The starting design is a 113-residue nanobody directed at an antibiotic biosynthesis monooxygenase from Flavobacteriaceae. All structures and effects here come from a prediction model, with no laboratory measurement.

Target sequence: MGLSNCETNKENELLDRISKLENEGQLVVQIAELVIDPNKLEAYTVLLQEGIKASVEIEPGVLSLYAMADKEQPNKITVVEIYAGMAAYESHITSPHFLKYKNGTLAMVESLVLTRTIPIIFAAKSN

Starting nanobody: DVQLQASGGGSVQAGGSLRLSCVASQNVDDFDQIGWYRQVPGSQRERVALITKVGIEYAGSVEGRFTISRDNAKNSIYLQMNNLKPEDSAVYYCRAIRYGTYWGQGTQVTVSS

Numbering runs sequentially along each chain and follows no antibody scheme. The binder's CDR1 and CDR2 rest on a target helix carrying K102, N103, L106 and A107, while CDR3 hydrogen-bonds to the strand backbone at target E110, L112 and L114. Binder D32 and E57 form salt bridges with target K102 and K40, respectively.

## Mutant 1: E57Y

Binder E57, in CDR2, pairs with K40 in a target loop. Due to E57Y, the predicted interaction is undermined, and the starting design stays. The model cannot place the mutant reliably, probably because neutral tyrosine cannot sustain the salt bridge.

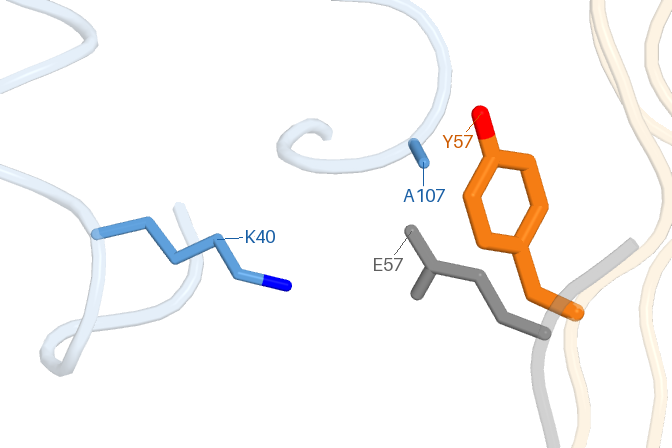
E57Y beside target K40 and A107, with the old side chain gray, the new one orange and target residues blue. Dashes in these pictures mark polar contacts in a single prediction; the description keeps to bonds found in a majority of the models.

## Mutant 2: D32E/Y99I/T101M

Binder D32 pairs with target K102 and touches L106, while Y99 and T101 bond to the backbone of target L114 and L112. For D32E/Y99I/T101M, the model expects binding to fall sharply. No dependable arrangement emerges. Losing the threonine hydroxyl may disturb strand pairing, but the three effects cannot be separated.

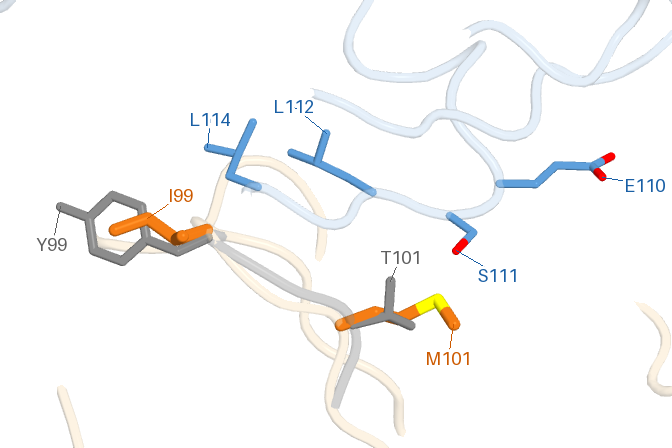
T101M and Y99I, overlaid on the earlier pose, with target E110, S111, L112 and L114.

## Mutant 3: L50D

Binder L50, in CDR2, lies against target A107. Introducing L50D greatly decreases predicted affinity and leaves the binding mode uncertain. The likely cost is burying a carboxylate beside a methyl group that cannot compensate its charge.

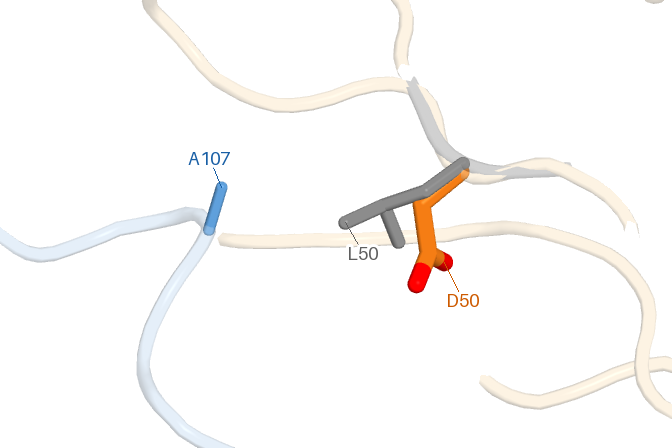
L50D, overlaid on the earlier pose, with target A107.

## Mutant 4: K53R

Binder K53, in CDR2, leans on target L106. The K53R variant is predicted to bind better and becomes the best design so far. Arginine keeps the L106 contact and adds a hydrogen bond to target N103, a gain plausibly owed to its longer reach and additional donors.

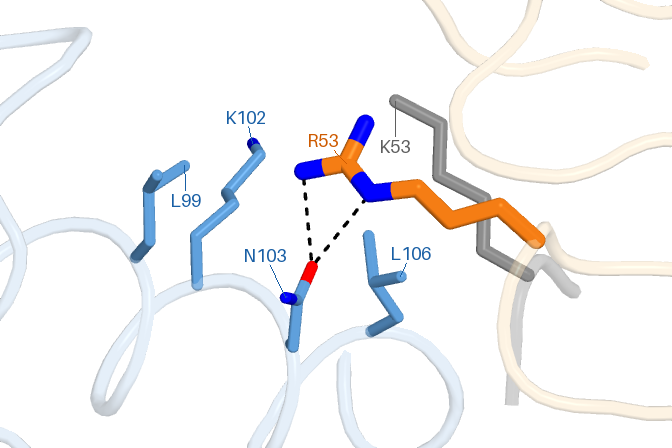
K53R with target L99, K102, N103 and L106.

## Mutant 5: E57D/I97S/Y99H

Binder E57 pairs with target K40, I97 contacts S111 and L112, and Y99 bonds to the L114 backbone. Carrying E57D/I97S/Y99H, the binder is expected to attach far less firmly. Its position is unresolved. A shorter acid and reduced hydrophobic cover over the strand could both contribute.

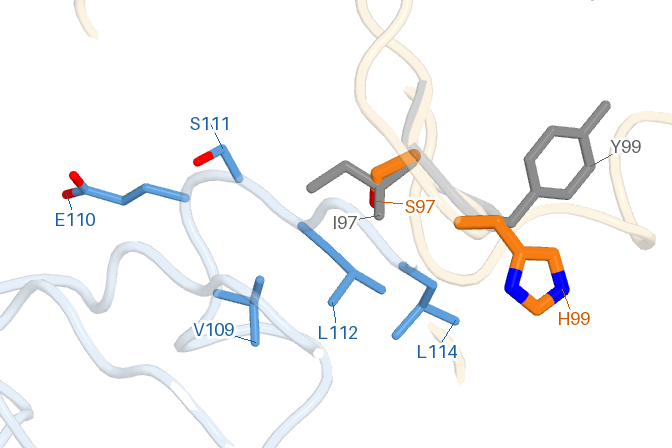
Y99H and I97S, overlaid on the earlier pose, with target V109 through L112 and L114.

## Mutant 6: Y99L

Binder Y99, in CDR3, shares a main-chain hydrogen bond with target L114. Due to Y99L, the modelled interaction is weakened. Leucine only grazes L114 and the bond is gone, suggesting that this side chain influences how the loop's backbone meets the strand.

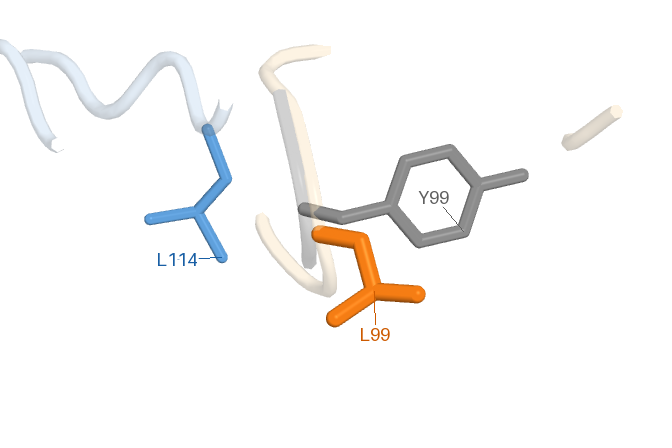
Y99L with target L114.

## Mutant 7: Y99K

The same tyrosine, bonded to the target L114 backbone, is now exchanged for a flexible, positive residue. For Y99K, the model expects binding to fall steeply, and it settles on no clear complex. Lysine may support the loop less well than a flat ring, though the contacts cannot confirm this.

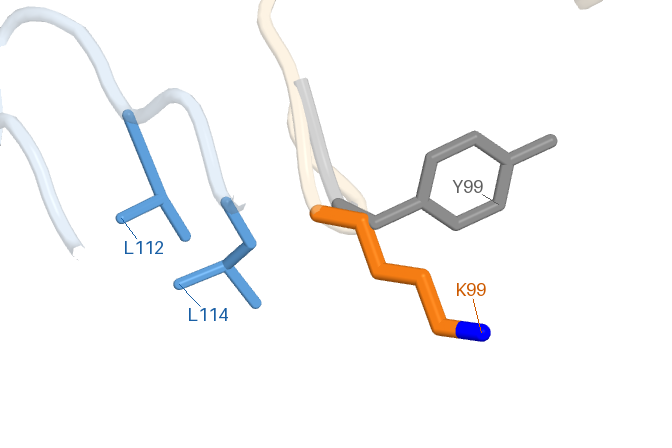
Y99K, overlaid on the earlier pose, with target L112 and L114.

## Mutant 8: Q33F/E57I/G100V

Binder Q33 bonds to the backbone of target L106 and V109, E57 pairs with K40, and G100 brushes L112 and V113. Introducing Q33F/E57I/G100V greatly lowers predicted affinity. The mutant cannot be positioned with confidence. Two polar side chains are lost and bulk is added, so no single cause stands out.

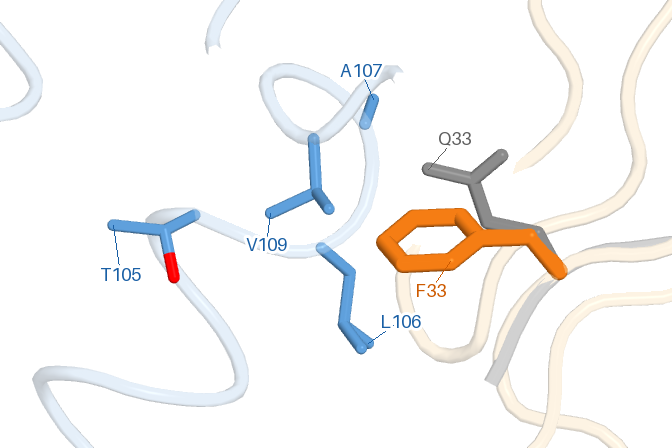
Q33F, overlaid on the earlier pose, with target T105, L106, A107 and V109.

## Mutant 9: D32W/T52D/G100N

Binder D32 engages target K102 and L106, T52 rests on L106, and G100 skims the strand. The D32W/T52D/G100N variant is predicted to bind much worse, with no trustworthy orientation. Removing a salt bridge and placing a charge against leucine are both plausible penalties.

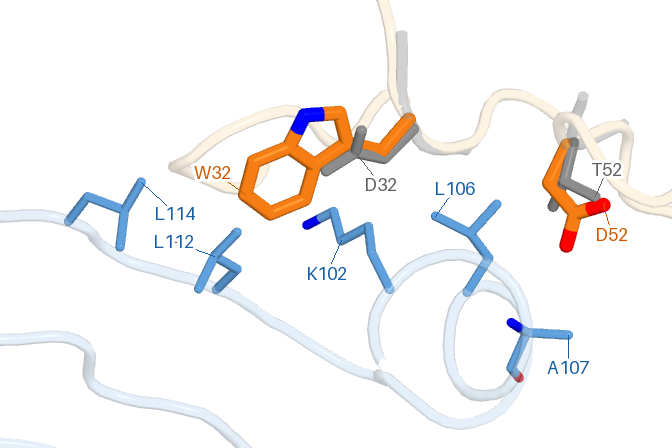
D32W and T52D, overlaid on the earlier pose, with target K102, L106, A107, L112 and L114.

## Mutant 10: Y99R/G100S

Binder Y99 bonds to the target L114 backbone, and G100 has marginal contact with L112 and V113. Carrying Y99R/G100S, the binder is expected to attach far more firmly, making this the best design so far.

R99 preserves the backbone bond, packs against L114 and hydrogen-bonds to target Q30, despite lying near the positive target R116. S100 remains peripheral. The new contacts point to arginine's flat, donor-rich tip, since lysine carries the same charge and fares poorly. Serine may also shape the loop, however, and neither replacement is tested alone.

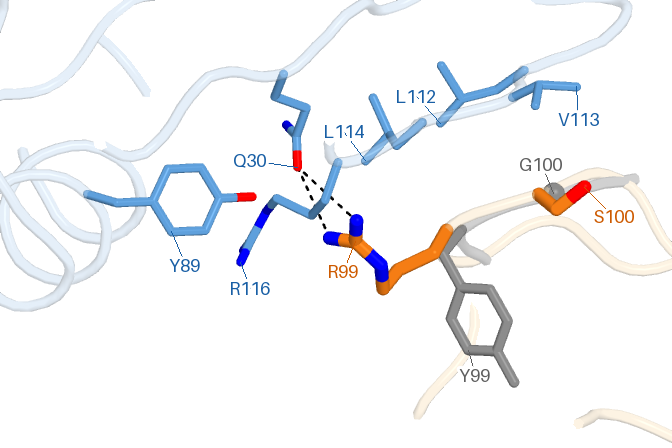
Y99R and G100S with target Q30, Y89, L112, V113, L114 and R116.

## Mutant 11: Q33S/V54T/R98K

Binder Q33 bonds to the backbone of target L106 and V109, V54 contacts N103 and L106, and R98 grazes L112. Due to Q33S/V54T/R98K, the predicted interaction is reinforced, and this becomes the best design so far.

S33 makes no persistent contact, T54 retains N103, and K98 stays marginal. Elsewhere, binder R47 gains a salt bridge with target E110 while lying close to the like-charged K40, and binder T101 gains a hydrogen bond to target S111. A small repositioning may explain the gain, which cannot be assigned to one replacement.

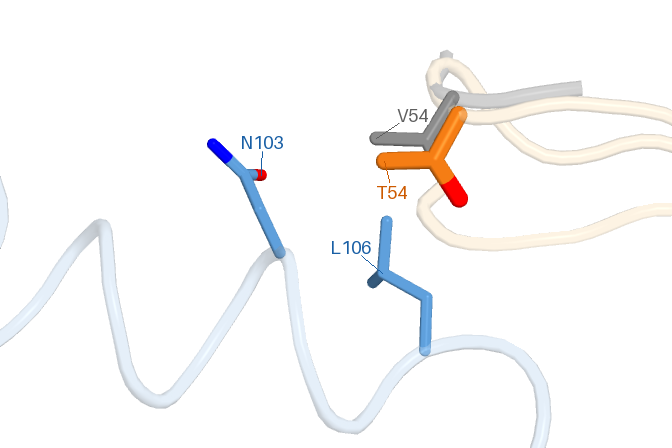
V54T with target N103 and L106.

## Mutant 12: T54I

Binder T54 sits against target N103. For T54I, the model expects binding to drop sharply. Isoleucine still touches N103, so the contacts do not explain the loss. Because valine is tolerated in earlier designs, extra size is a likelier cause than hydrophobicity alone.

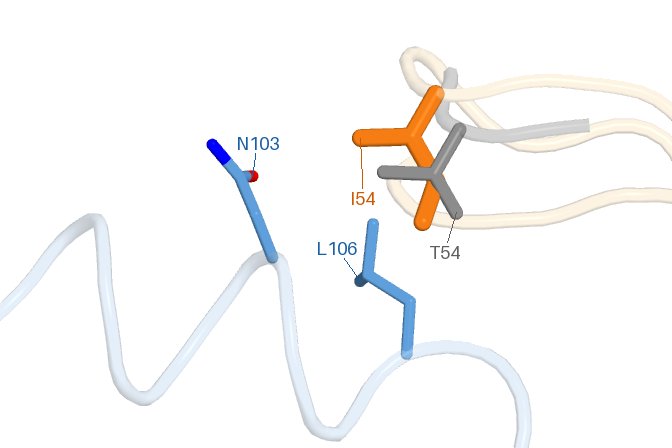
T54I with target N103 and L106.

## Mutant 13: L50F/I97L

Binder L50 covers target A107, and I97 covers S111 and L112. Introducing L50F/I97L greatly decreases predicted affinity, and no reliable binding mode remains. Both positions stay hydrophobic, which suggests that shape matters at one or both.

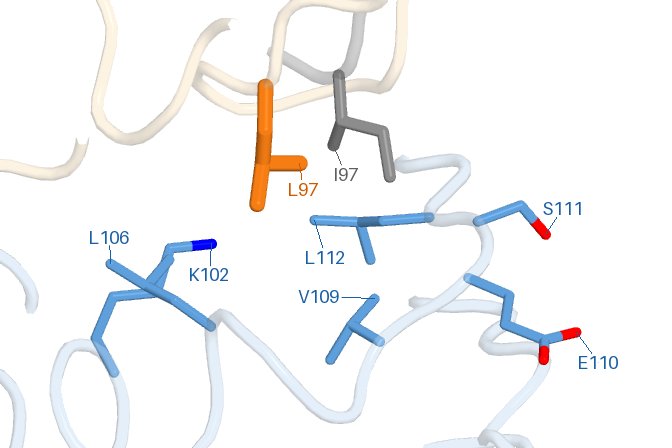
I97L with target K102, L106 and V109 through L112.

## Mutant 14: E57M/S100I

Binder E57 pairs with target K40, while S100 lightly touches L112 and V113. The E57M/S100I variant is predicted to bind much worse, and its placement is uncertain. Methionine cannot replace the charge pair, and isoleucine may also crowd CDR3.

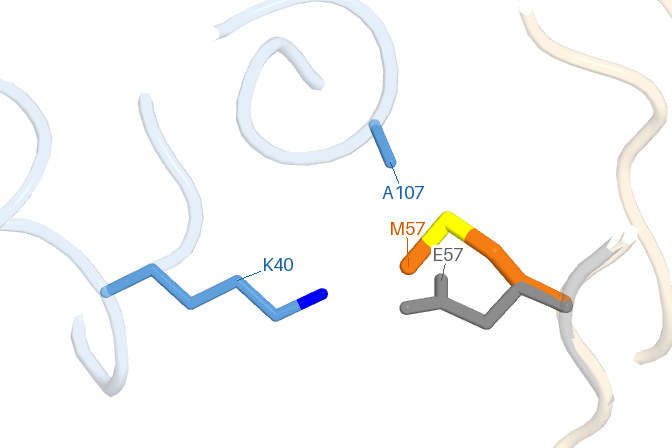
E57M, overlaid on the earlier pose, with target K40 and A107.

## Mutant 15: E57I

Here binder E57, the partner of target K40, is changed alone. Carrying E57I, the binder is expected to attach far less firmly, without a well-defined position. Together with E57Y, this supports the inference that the salt bridge helps anchor the complex.

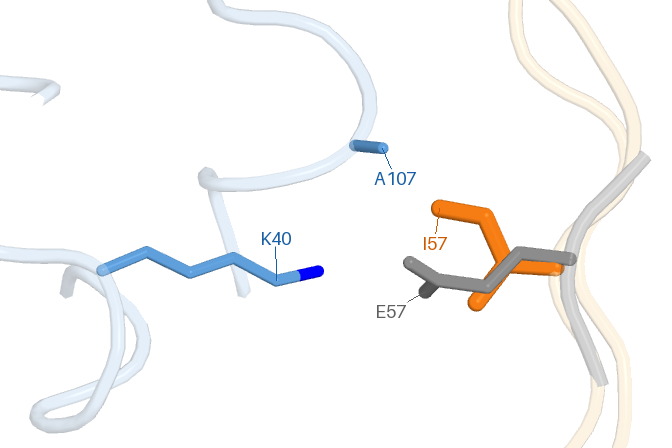
E57I, overlaid on the earlier pose, with target K40 and A107.

## Mutant 16: D32K/R95V

Binder D32 pairs with target K102 and touches L106, and R95 bonds to the E110 backbone. Due to D32K/R95V, the predicted interaction is severely undermined. The model finds no convincing complex. Lysine would face another positive charge and valine offers no side-chain donor, so either could be responsible.

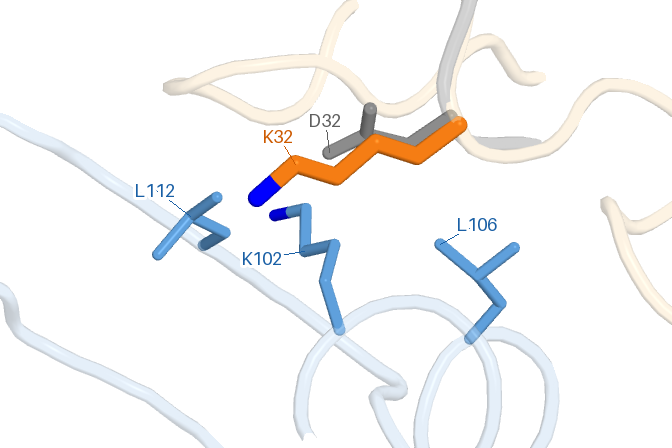
D32K, overlaid on the earlier pose, with target K102, L106 and L112.

## The final design

The best design overall is mutant 11, which carries Q33S/K53R/V54T/R98K/Y99R/G100S. It is predicted to bind far better than the starting design. Its interface is modelled with confidence and also includes a hydrogen bond from binder framework Y37 to target E110.

Final nanobody: DVQLQASGGGSVQAGGSLRLSCVASQNVDDFDSIGWYRQVPGSQRERVALITRTGIEYAGSVEGRFTISRDNAKNSIYLQMNNLKPEDSAVYYCRAIKRSTYWGQGTQVTVSS

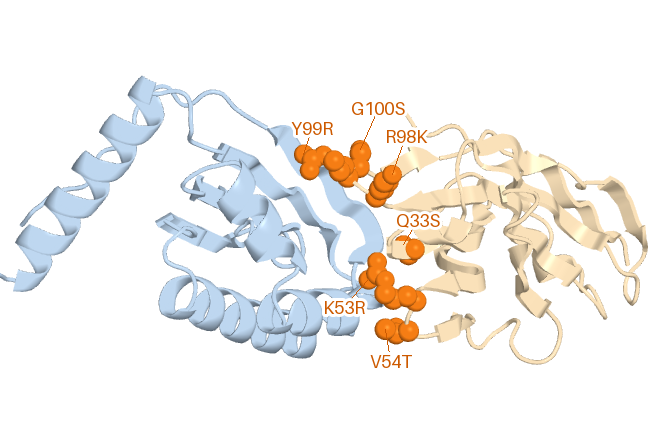
The final complex, with the target pale blue, the binder pale orange and side chains that differ from the start as orange spheres.

## What the target wants

The predictions favor a binder that grips both the helix and the strand, with glutamate at binder position 57 facing target K40. Aspartate at 32 appears to suit target K102, although it is never changed alone. Along the helix, they favor leucine at 50 against A107, threonine at 52 against L106, arginine at 53 reaching N103, and a compact threonine or valine at 54.

Along the strand, they favor CDR3 backbone pairing with target L112 and L114, supported by binder R95, I97 and T101. Arginine at 99, accompanied by serine at 100, extends the interface to target Q30, while framework Y37 and R47 engage target E110.

The predictions disfavor uncharged residues at 57, an acid at 50, isoleucine at 54, and leucine or lysine at 99. Even chemically similar side chains are not reliably interchangeable on this surface.